# Shaping a nanobody against a bacterial nucleotidyltransferase

A helix of this bacterial nucleotidyltransferase presents a phenylalanine, around which several side chains of the starting nanobody gather. All structures and outcomes here are computed, and none has been checked by experiment.

Target sequence: MKKTKNGKEIIKILRQNYKVISNTYGVVSIAVFGSYAKNKQKKRSDIDIFVELKEKYKTFDNFMELKFFLEKIVGRKIDLLIKESIREELKSRIFKEAVYV

Starting nanobody: DVQLVESGGGLVQPGGSLRLSCAASGFTISTYNIGWFRQAPGKEREFIGAIISKYNRTYYAVSEKGRFTISRDNSKNTLYLQMNSLRPEDTAVYYCAAGRADSGYLTSEFTVYYWGQGTLVTVSS

Backbone model:
């Protein structure tokens, strides 16, 4: 019976793949937030992740390829978003709970 | 004043089809990322699909691939969701959503700036 990965395990996987995340997809920073960052995830919870991308890597195709790559390496659906696109009213809360890779 | 008003929800039999509309006012939909979310009873709101205005491309959640079609009519400032082969698990309140084109890709509710009030779709025999 497979256990649901926790936030620490997710962070470890992301760190192990950081070269690809950074070099291939142009990620400047990457963080986990939401239930996985607070260790409150349920078995159906998506993993909430935000990234900063280098400007020339801010394309829809690159964003979607990054999302699929992250889902492949962590084995679960990812709610990926660009840090700057978070609604202003949510930023303070999300940034406080975020765990950077 | 920005408004998104969904319509077209109702009762439909399994296997049926339904077309939802979302009339926008207070902004031009061709300049925003605009799309659909839904929320089934007792579940989290989930992304269905969106039109990404910068590229004029439509993206769908994997689970809805092939059954749903998103389109828009810029002259009527209206977004549509055509739903085919409906199943009881498609029963939900369907929401129109808009996010700024210059700040993200509307695949997450955390990037949604404007929500409609929702329209109920019930799939039942």
């Amino acid at each position: 019976m497979k256990k649901t990965k926790n936030g620490k395990e997710i962070i470890k996987i992301l760190r192990q793949n950081y070269k690809v995340i950074s070099n291939t997809y142009g990620v400047v920073s990457i963080a986990v937030f939401g239930s996985y960052a607070k260790n409150k995830q349920k078995k159906r919870s998506d993993i909430d992740i935000f990234v900063e991308l280098k400007e020339k890597y801010k394309t829809f195709d690159n964003f979607m390829e990054l999302k699929f790559f992250l889902e492949k390496i962590v084995g679960r659906k990812i709610d990926l978003l660009i840090k700057e696109s978070i609604r202003e009213e949510l930023k303070s809360r999300i940034f406080k709970e975020a765990v950077y890779v | 004043d920005v408004q998104l008003v969904e319509s077209g929800g109702g009762l439909v039999q399994p296997g049926g089809s339904l077309r939802l509309s979302c009339a926008a006012s207070g902004f031009t939909i061709s300049t925003y990322n605009i799309g659909w979310f839904r929320q089934a009873p007792g579940k989290e709101r989930e992304f269905i699909g969106a039109i990404i205005s910068k590229y004029n491309r439509t993206y769908y959640a994997v689970s809805e691939k092939g059954r749903f079609t998103i389109s828009r009519d810029n002259s009527k400032n209206t977004l549509y969701l055509q739903m085919n082969s409906l199943r009881p698990e498609d029963t939900a309140v369907y929401y129109c959503a808009a996010g700024r084109a210059d700040s993200g890709y509307l695949t997450s509710e955390f990037t949604v700036y404007y929500w409609g009030q929702g329209t109920l779709v019930t799939v039942s025999s």

Numbering runs sequentially along each chain, and residues belong to the nanobody unless marked as the target's. Each variant is built from the incumbent, the best design so far, and its replacements carry forward only if it scores above that design.

## CDR2 and the helical face

Tyr55 and Arg57 both rest against target Phe60, and Arg57 forms a salt bridge with target Asp61. What do Y55F and R57S do?

Prediction: The variant scores below the incumbent. Neither new residue keeps a steady contact, and Ser103 loses a hydrogen bond to target Ser85. Releasing these contacts together probably explains the drop.

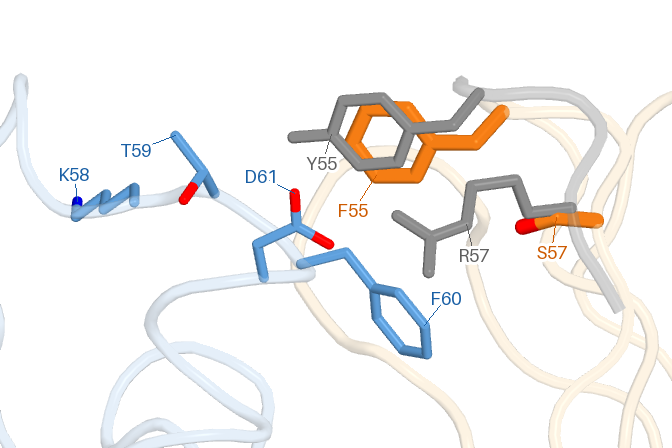
Y55F and R57S near target Phe60 and Asp61, with old side chains gray, new ones orange and target residues blue. Dashes in these pictures mark polar contacts in a single prediction; a bond that most other predictions lack is treated as absent in the text.

## CDR3 across helix, strand and loop

Tyr105 lies against target Phe60, Phe63 and Ile82, while the Val112 backbone hydrogen-bonds to target Arg87. How does Y105V with V112A fare?

Prediction: It scores far below the incumbent, with no reliable placement on the target. Valine may be too short to span the hydrophobic patch, though either replacement could contribute.

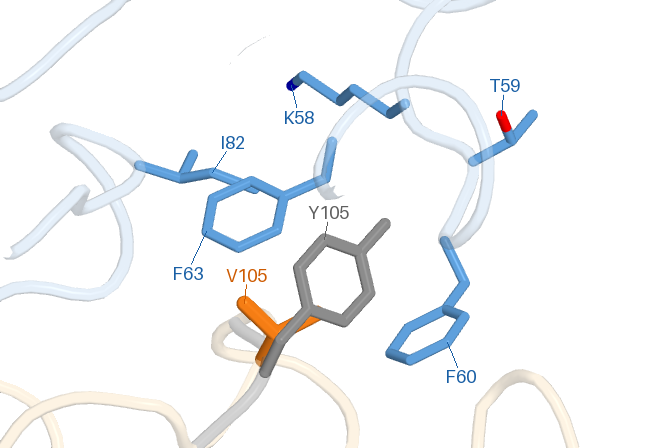
Y105V beside target Phe60, Phe63 and Ile82.

Gly104 grazes target Ser85, and Ser108 hydrogen-bonds to target Asp79 while touching target Leu81. What follows from G104E and S108R?

Prediction: The pair lands far below the incumbent, and its position is uncertain. Long, charged side chains may not fit where such small residues sit.

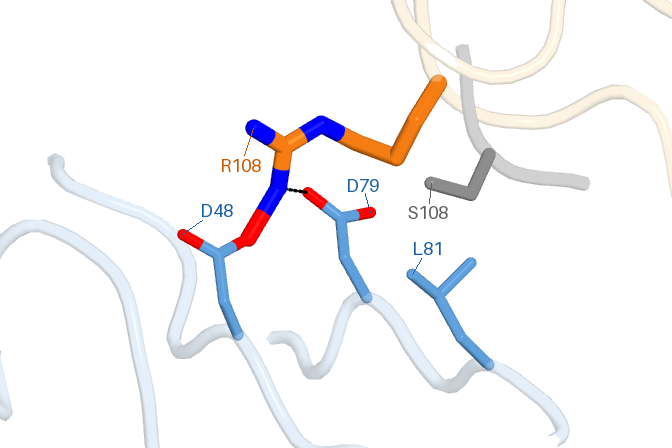
S108R near target Asp48, Asp79 and Leu81.

Phe110 nestles among target Phe33, Leu81, Leu90 and Ile94. Its backbone pairs with that of target Arg87, which Tyr113 also touches. What about F110S with Y113L?

Prediction: This variant scores far below the incumbent and finds no dependable arrangement. Small, polar serine probably leaves the hydrophobic cluster uncovered, although Y113L may share responsibility.

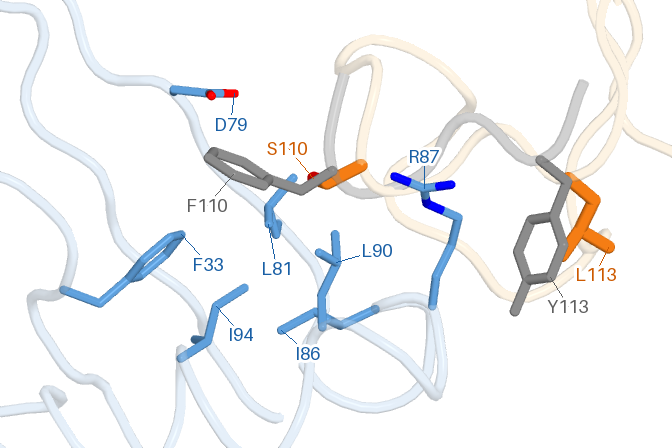
F110S and Y113L with target Phe33, Leu81 and Arg87.

Next to Phe110 and that cluster, Thr111 contacts target Leu81 and Ser85. How do F110K and T111I compare?

Prediction: They score below the incumbent, again without a trustworthy placement. Burying lysine's charge among hydrophobic residues is a plausible cost.

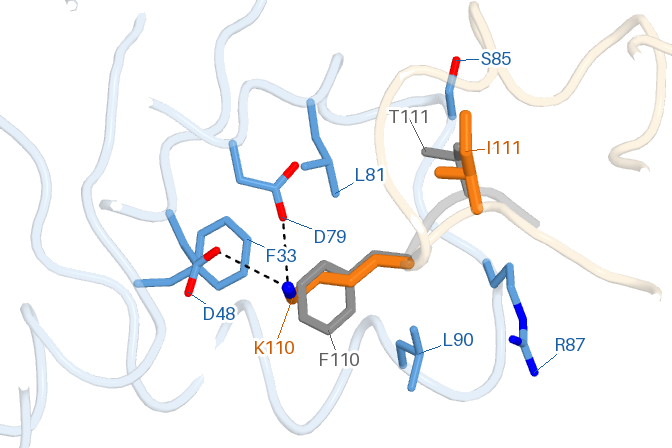
F110K and T111I near target Phe33, Leu81 and Ser85.

## Around target Phe60

Arg57 and Tyr105 share target Phe60, with Arg57 also pairing with target Asp61. What happens with R57S and Y105N?

Prediction: The result is far below the incumbent, and the complex is poorly defined. Two smaller polar residues likely cover this aromatic surface badly.

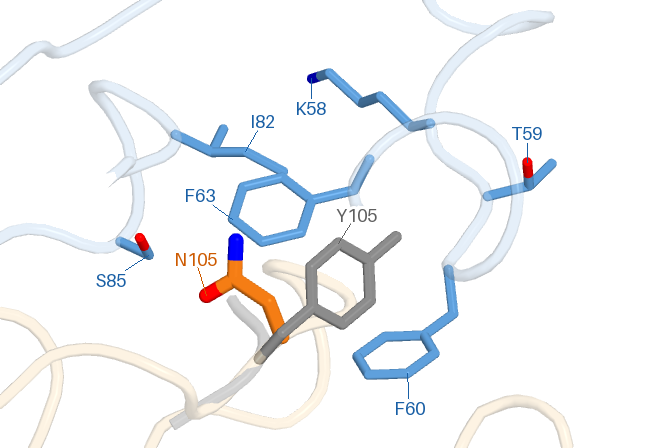
Y105N beside target Phe60, Phe63 and Ile82.

Tyr59 meets target Phe60 and Met64, while Thr111 meets target Leu81 and Ser85. Where do Y59W and T111A leave the design?

Prediction: It scores below the incumbent. Trp59 keeps both partners, but Ala111 loses target Leu81, and Ser103 loses a hydrogen bond to target Ser85. The larger ring apparently does not compensate.

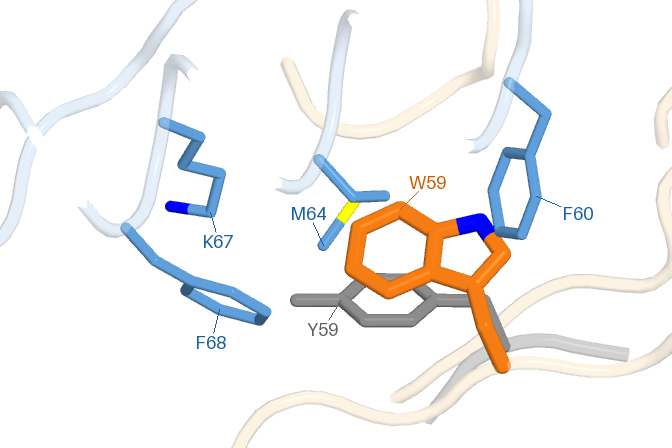
Y59W beside target Phe60 and Met64.

## The strand and its hydrophobic neighbors

Ser108 bonds to target Asp79, and Phe110 occupies the cluster around target Phe33. What comes of S108D and F110L?

Prediction: The variant falls far below the incumbent, with no convincing placement. Repulsion between Asp108 and target Asp79 is a reasonable suspect.

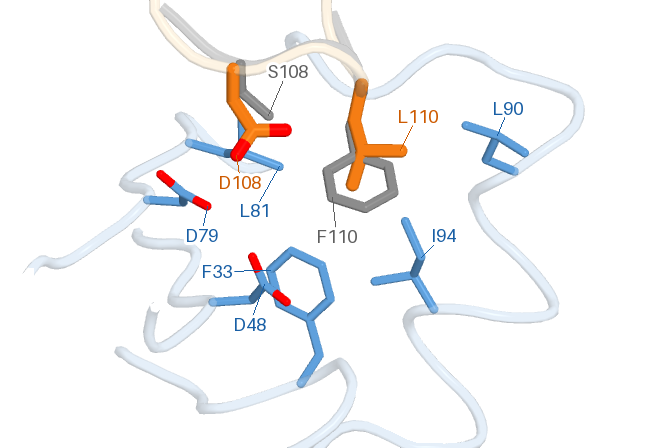
S108D and F110L near target Phe33, Asp79 and Leu81.

Tyr55 leans on target Phe60, while Phe110 sits in its cluster. What if Y55D accompanies F110L?

Prediction: This pair scores about level with the incumbent and is not kept. Asp55 has no steady partner, Leu110 retains target Phe33 and Leu81, and Tyr105 gains a hydrogen bond to the target Lys58 backbone. Leucine seems tolerable, which points to S108D in the previous variant.

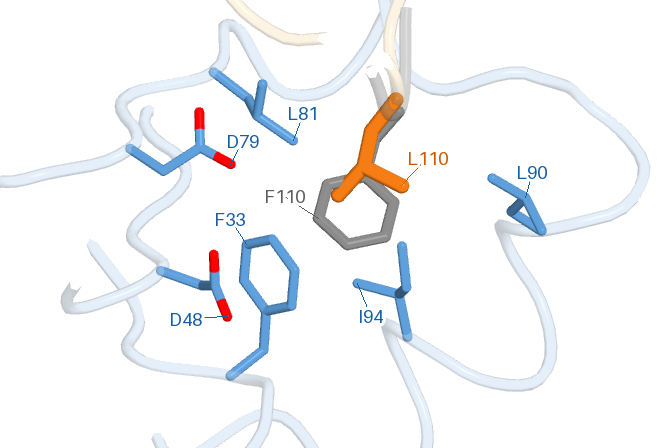
F110L among target Phe33, Leu81, Leu90 and Ile94.

## Around target Ser85

Tyr105 touches target Phe60, Phe63 and Ile82, and Thr111 touches target Leu81 and Ser85. What do Y105F and T111E bring?

Prediction: The variant scores far above the incumbent and takes its place. Phe105 adds target Thr59, and Glu111 adds a hydrogen bond to target Ser85, although Arg57 loses its contacts and Ser103 a hydrogen bond. A less polar ring and a longer hydrogen-bond acceptor may both help, but their contributions cannot be separated.

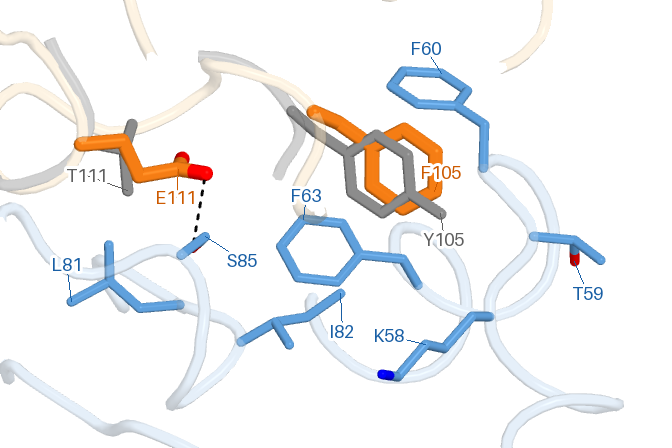
Y105F and T111E with target Phe60, Phe63, Leu81 and Ser85.

Ser103 now only brushes target Glu84 and Ser85, as Val112 does target Arg87. How do S103E and V112I perform?

Prediction: They score above the incumbent, and both carry forward. Glu103 lies against target Glu84 and Ser85 and forms a salt bridge with target Lys58, while the Ile112 backbone hydrogen-bonds to target Arg87. These gains presumably outweigh repulsion from target Glu84.

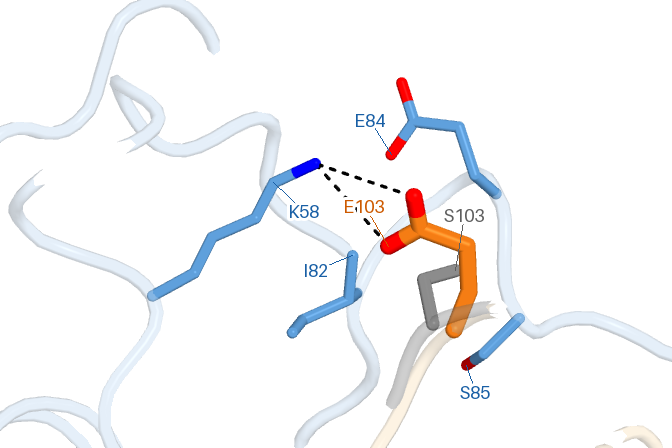
S103E near target Lys58, Glu84 and Ser85.

Tyr59 contacts target Phe60, and Glu111 hydrogen-bonds to target Ser85. What is the effect of Y59W and E111L?

Prediction: The score drops far below the incumbent's, and the placement becomes unreliable. Leucine's side chain cannot supply that bond, and tryptophan's bulk may also interfere.

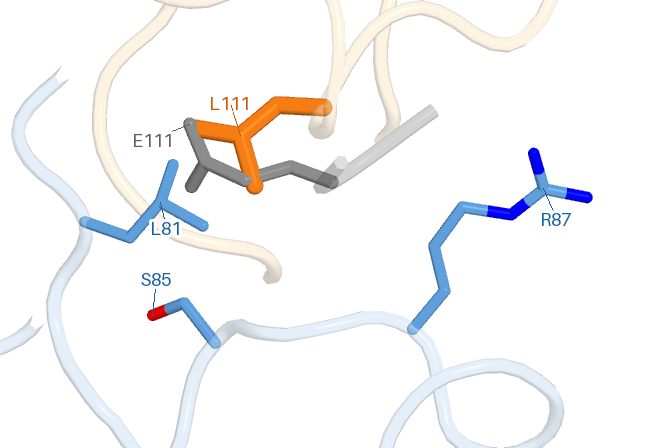
E111L beside target Leu81, Ser85 and Arg87.

## The loop at target Arg87 and the adjoining strand

Phe110 now contacts target Phe33, Asp48, Asp79, Leu81 and Ile94. Tyr113 rests on target Arg87 and hydrogen-bonds to the target Glu88 backbone. What about F110L with Y113D?

Prediction: Scoring above the incumbent, this variant succeeds it. Leu110 keeps target Phe33, Leu81 and the backbone bond to target Arg87. Asp113 touches that arginine, and their opposite charges may help despite nearby target Glu89, though no salt bridge appears.

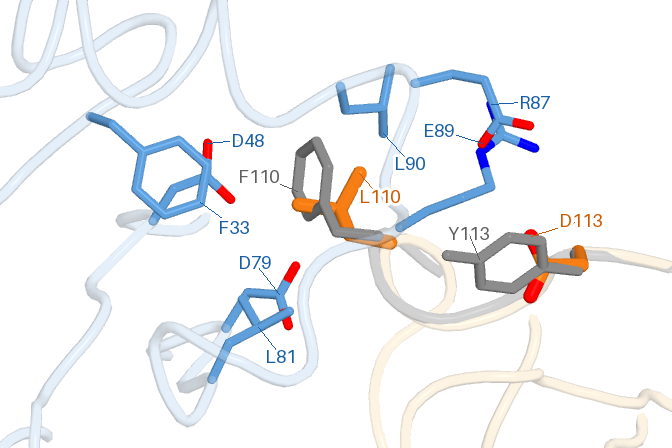
F110L and Y113D near target Phe33, Leu81, Arg87 and Glu89.

Ser108 and Glu111 both touch target Leu81, hydrogen-bonding to target Asp79 and Ser85 respectively. How does S108P with E111T fare?

Prediction: It finishes far below the incumbent, without a settled position. Proline lacks the hydroxyl and restricts the backbone, while threonine may be too short to replace glutamate's bond.

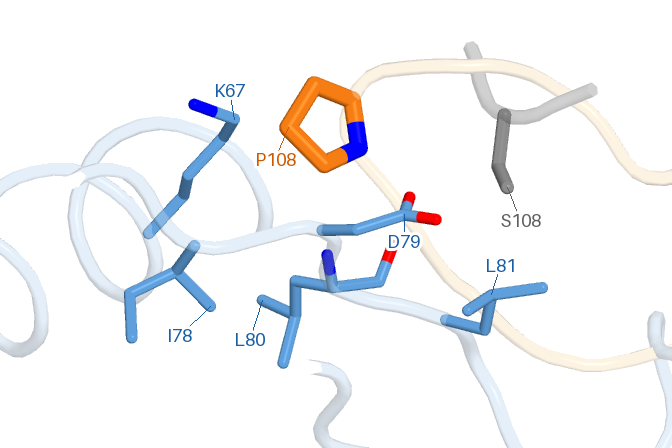
S108P near target Asp79 and Leu81, with the variant laid onto the earlier design's pose.

## The edges of the helical face

Glu103 pairs with target Lys58, and Gly104 skims target Ile82 and Ser85. What happens when E103A and G104E shift the charge along?

Prediction: The variant scores far below the incumbent and cannot be placed with confidence. Removing the salt bridge, crowding the glycine's position, or both could be responsible.

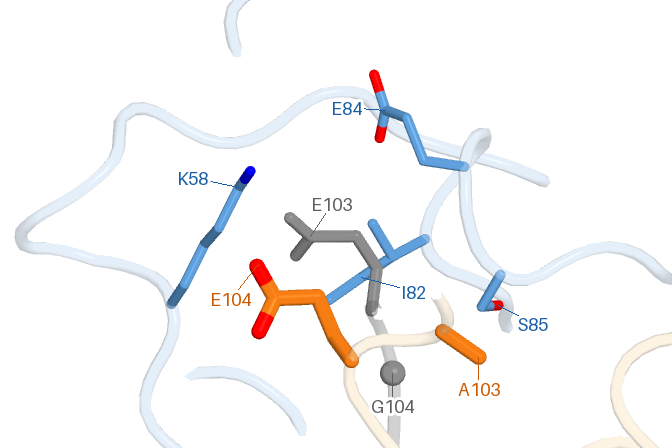
E103A and G104E near target Lys58 and Ser85, with the variant superimposed on the earlier design's pose.

Lys54 forms a salt bridge with target Glu55, while Thr107 lightly contacts target Phe60, Phe63 and Leu80. What do K54N and T107V yield?

Prediction: Together they score far below the incumbent. Val107 settles against target Phe63 and Met64, but the salt bridge disappears, as do hydrogen bonds from Tyr55 to target Lys58 and Leu110 to target Arg87. Added hydrophobic contact seemingly cannot repay those losses.

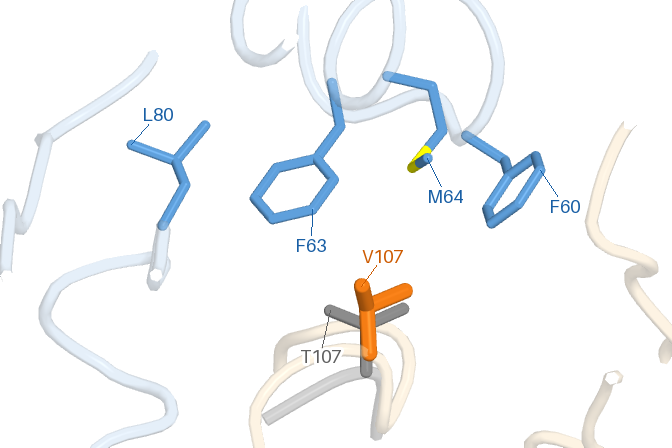
T107V among target Phe60, Phe63, Met64 and Leu80.

## The whole interface

The best design carries S103E, Y105F, F110L, T111E, V112I and Y113D. It scores far above the start, with a confidently modeled interface.

Final nanobody: DVQLVESGGGLVQPGGSLRLSCAASGFTISTYNIGWFRQAPGKEREFIGAIISKYNRTYYAVSEKGRFTISRDNSKNTLYLQMNSLRPEDTAVYYCAAGRADEGFLTSELEIDYWGQGTLVTVSS

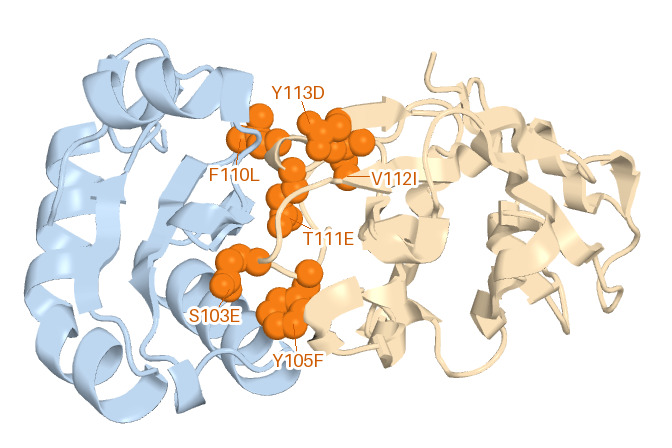
The final complex, with the target pale blue, the nanobody pale orange and replaced side chains as orange spheres.

The predictions favor two hydrophobic anchors in CDR3: an aromatic ring at 105 against target Phe60 and Phe63, and leucine or phenylalanine at 110 against target Phe33 and Leu81. Around these, they favor polar partners: Glu103 for target Lys58, Ser108 for target Asp79, Glu111 for target Ser85 and Lys54 for target Glu55, with Ile112 and Asp113 near target Arg87.

Because replacements come in pairs, individual preferences remain inferences. With that caution, the predictions favor keeping Gly104 and Tyr59, and avoiding small nonaromatic residues at 105, polar or charged ones at 110, and charge or proline at 108.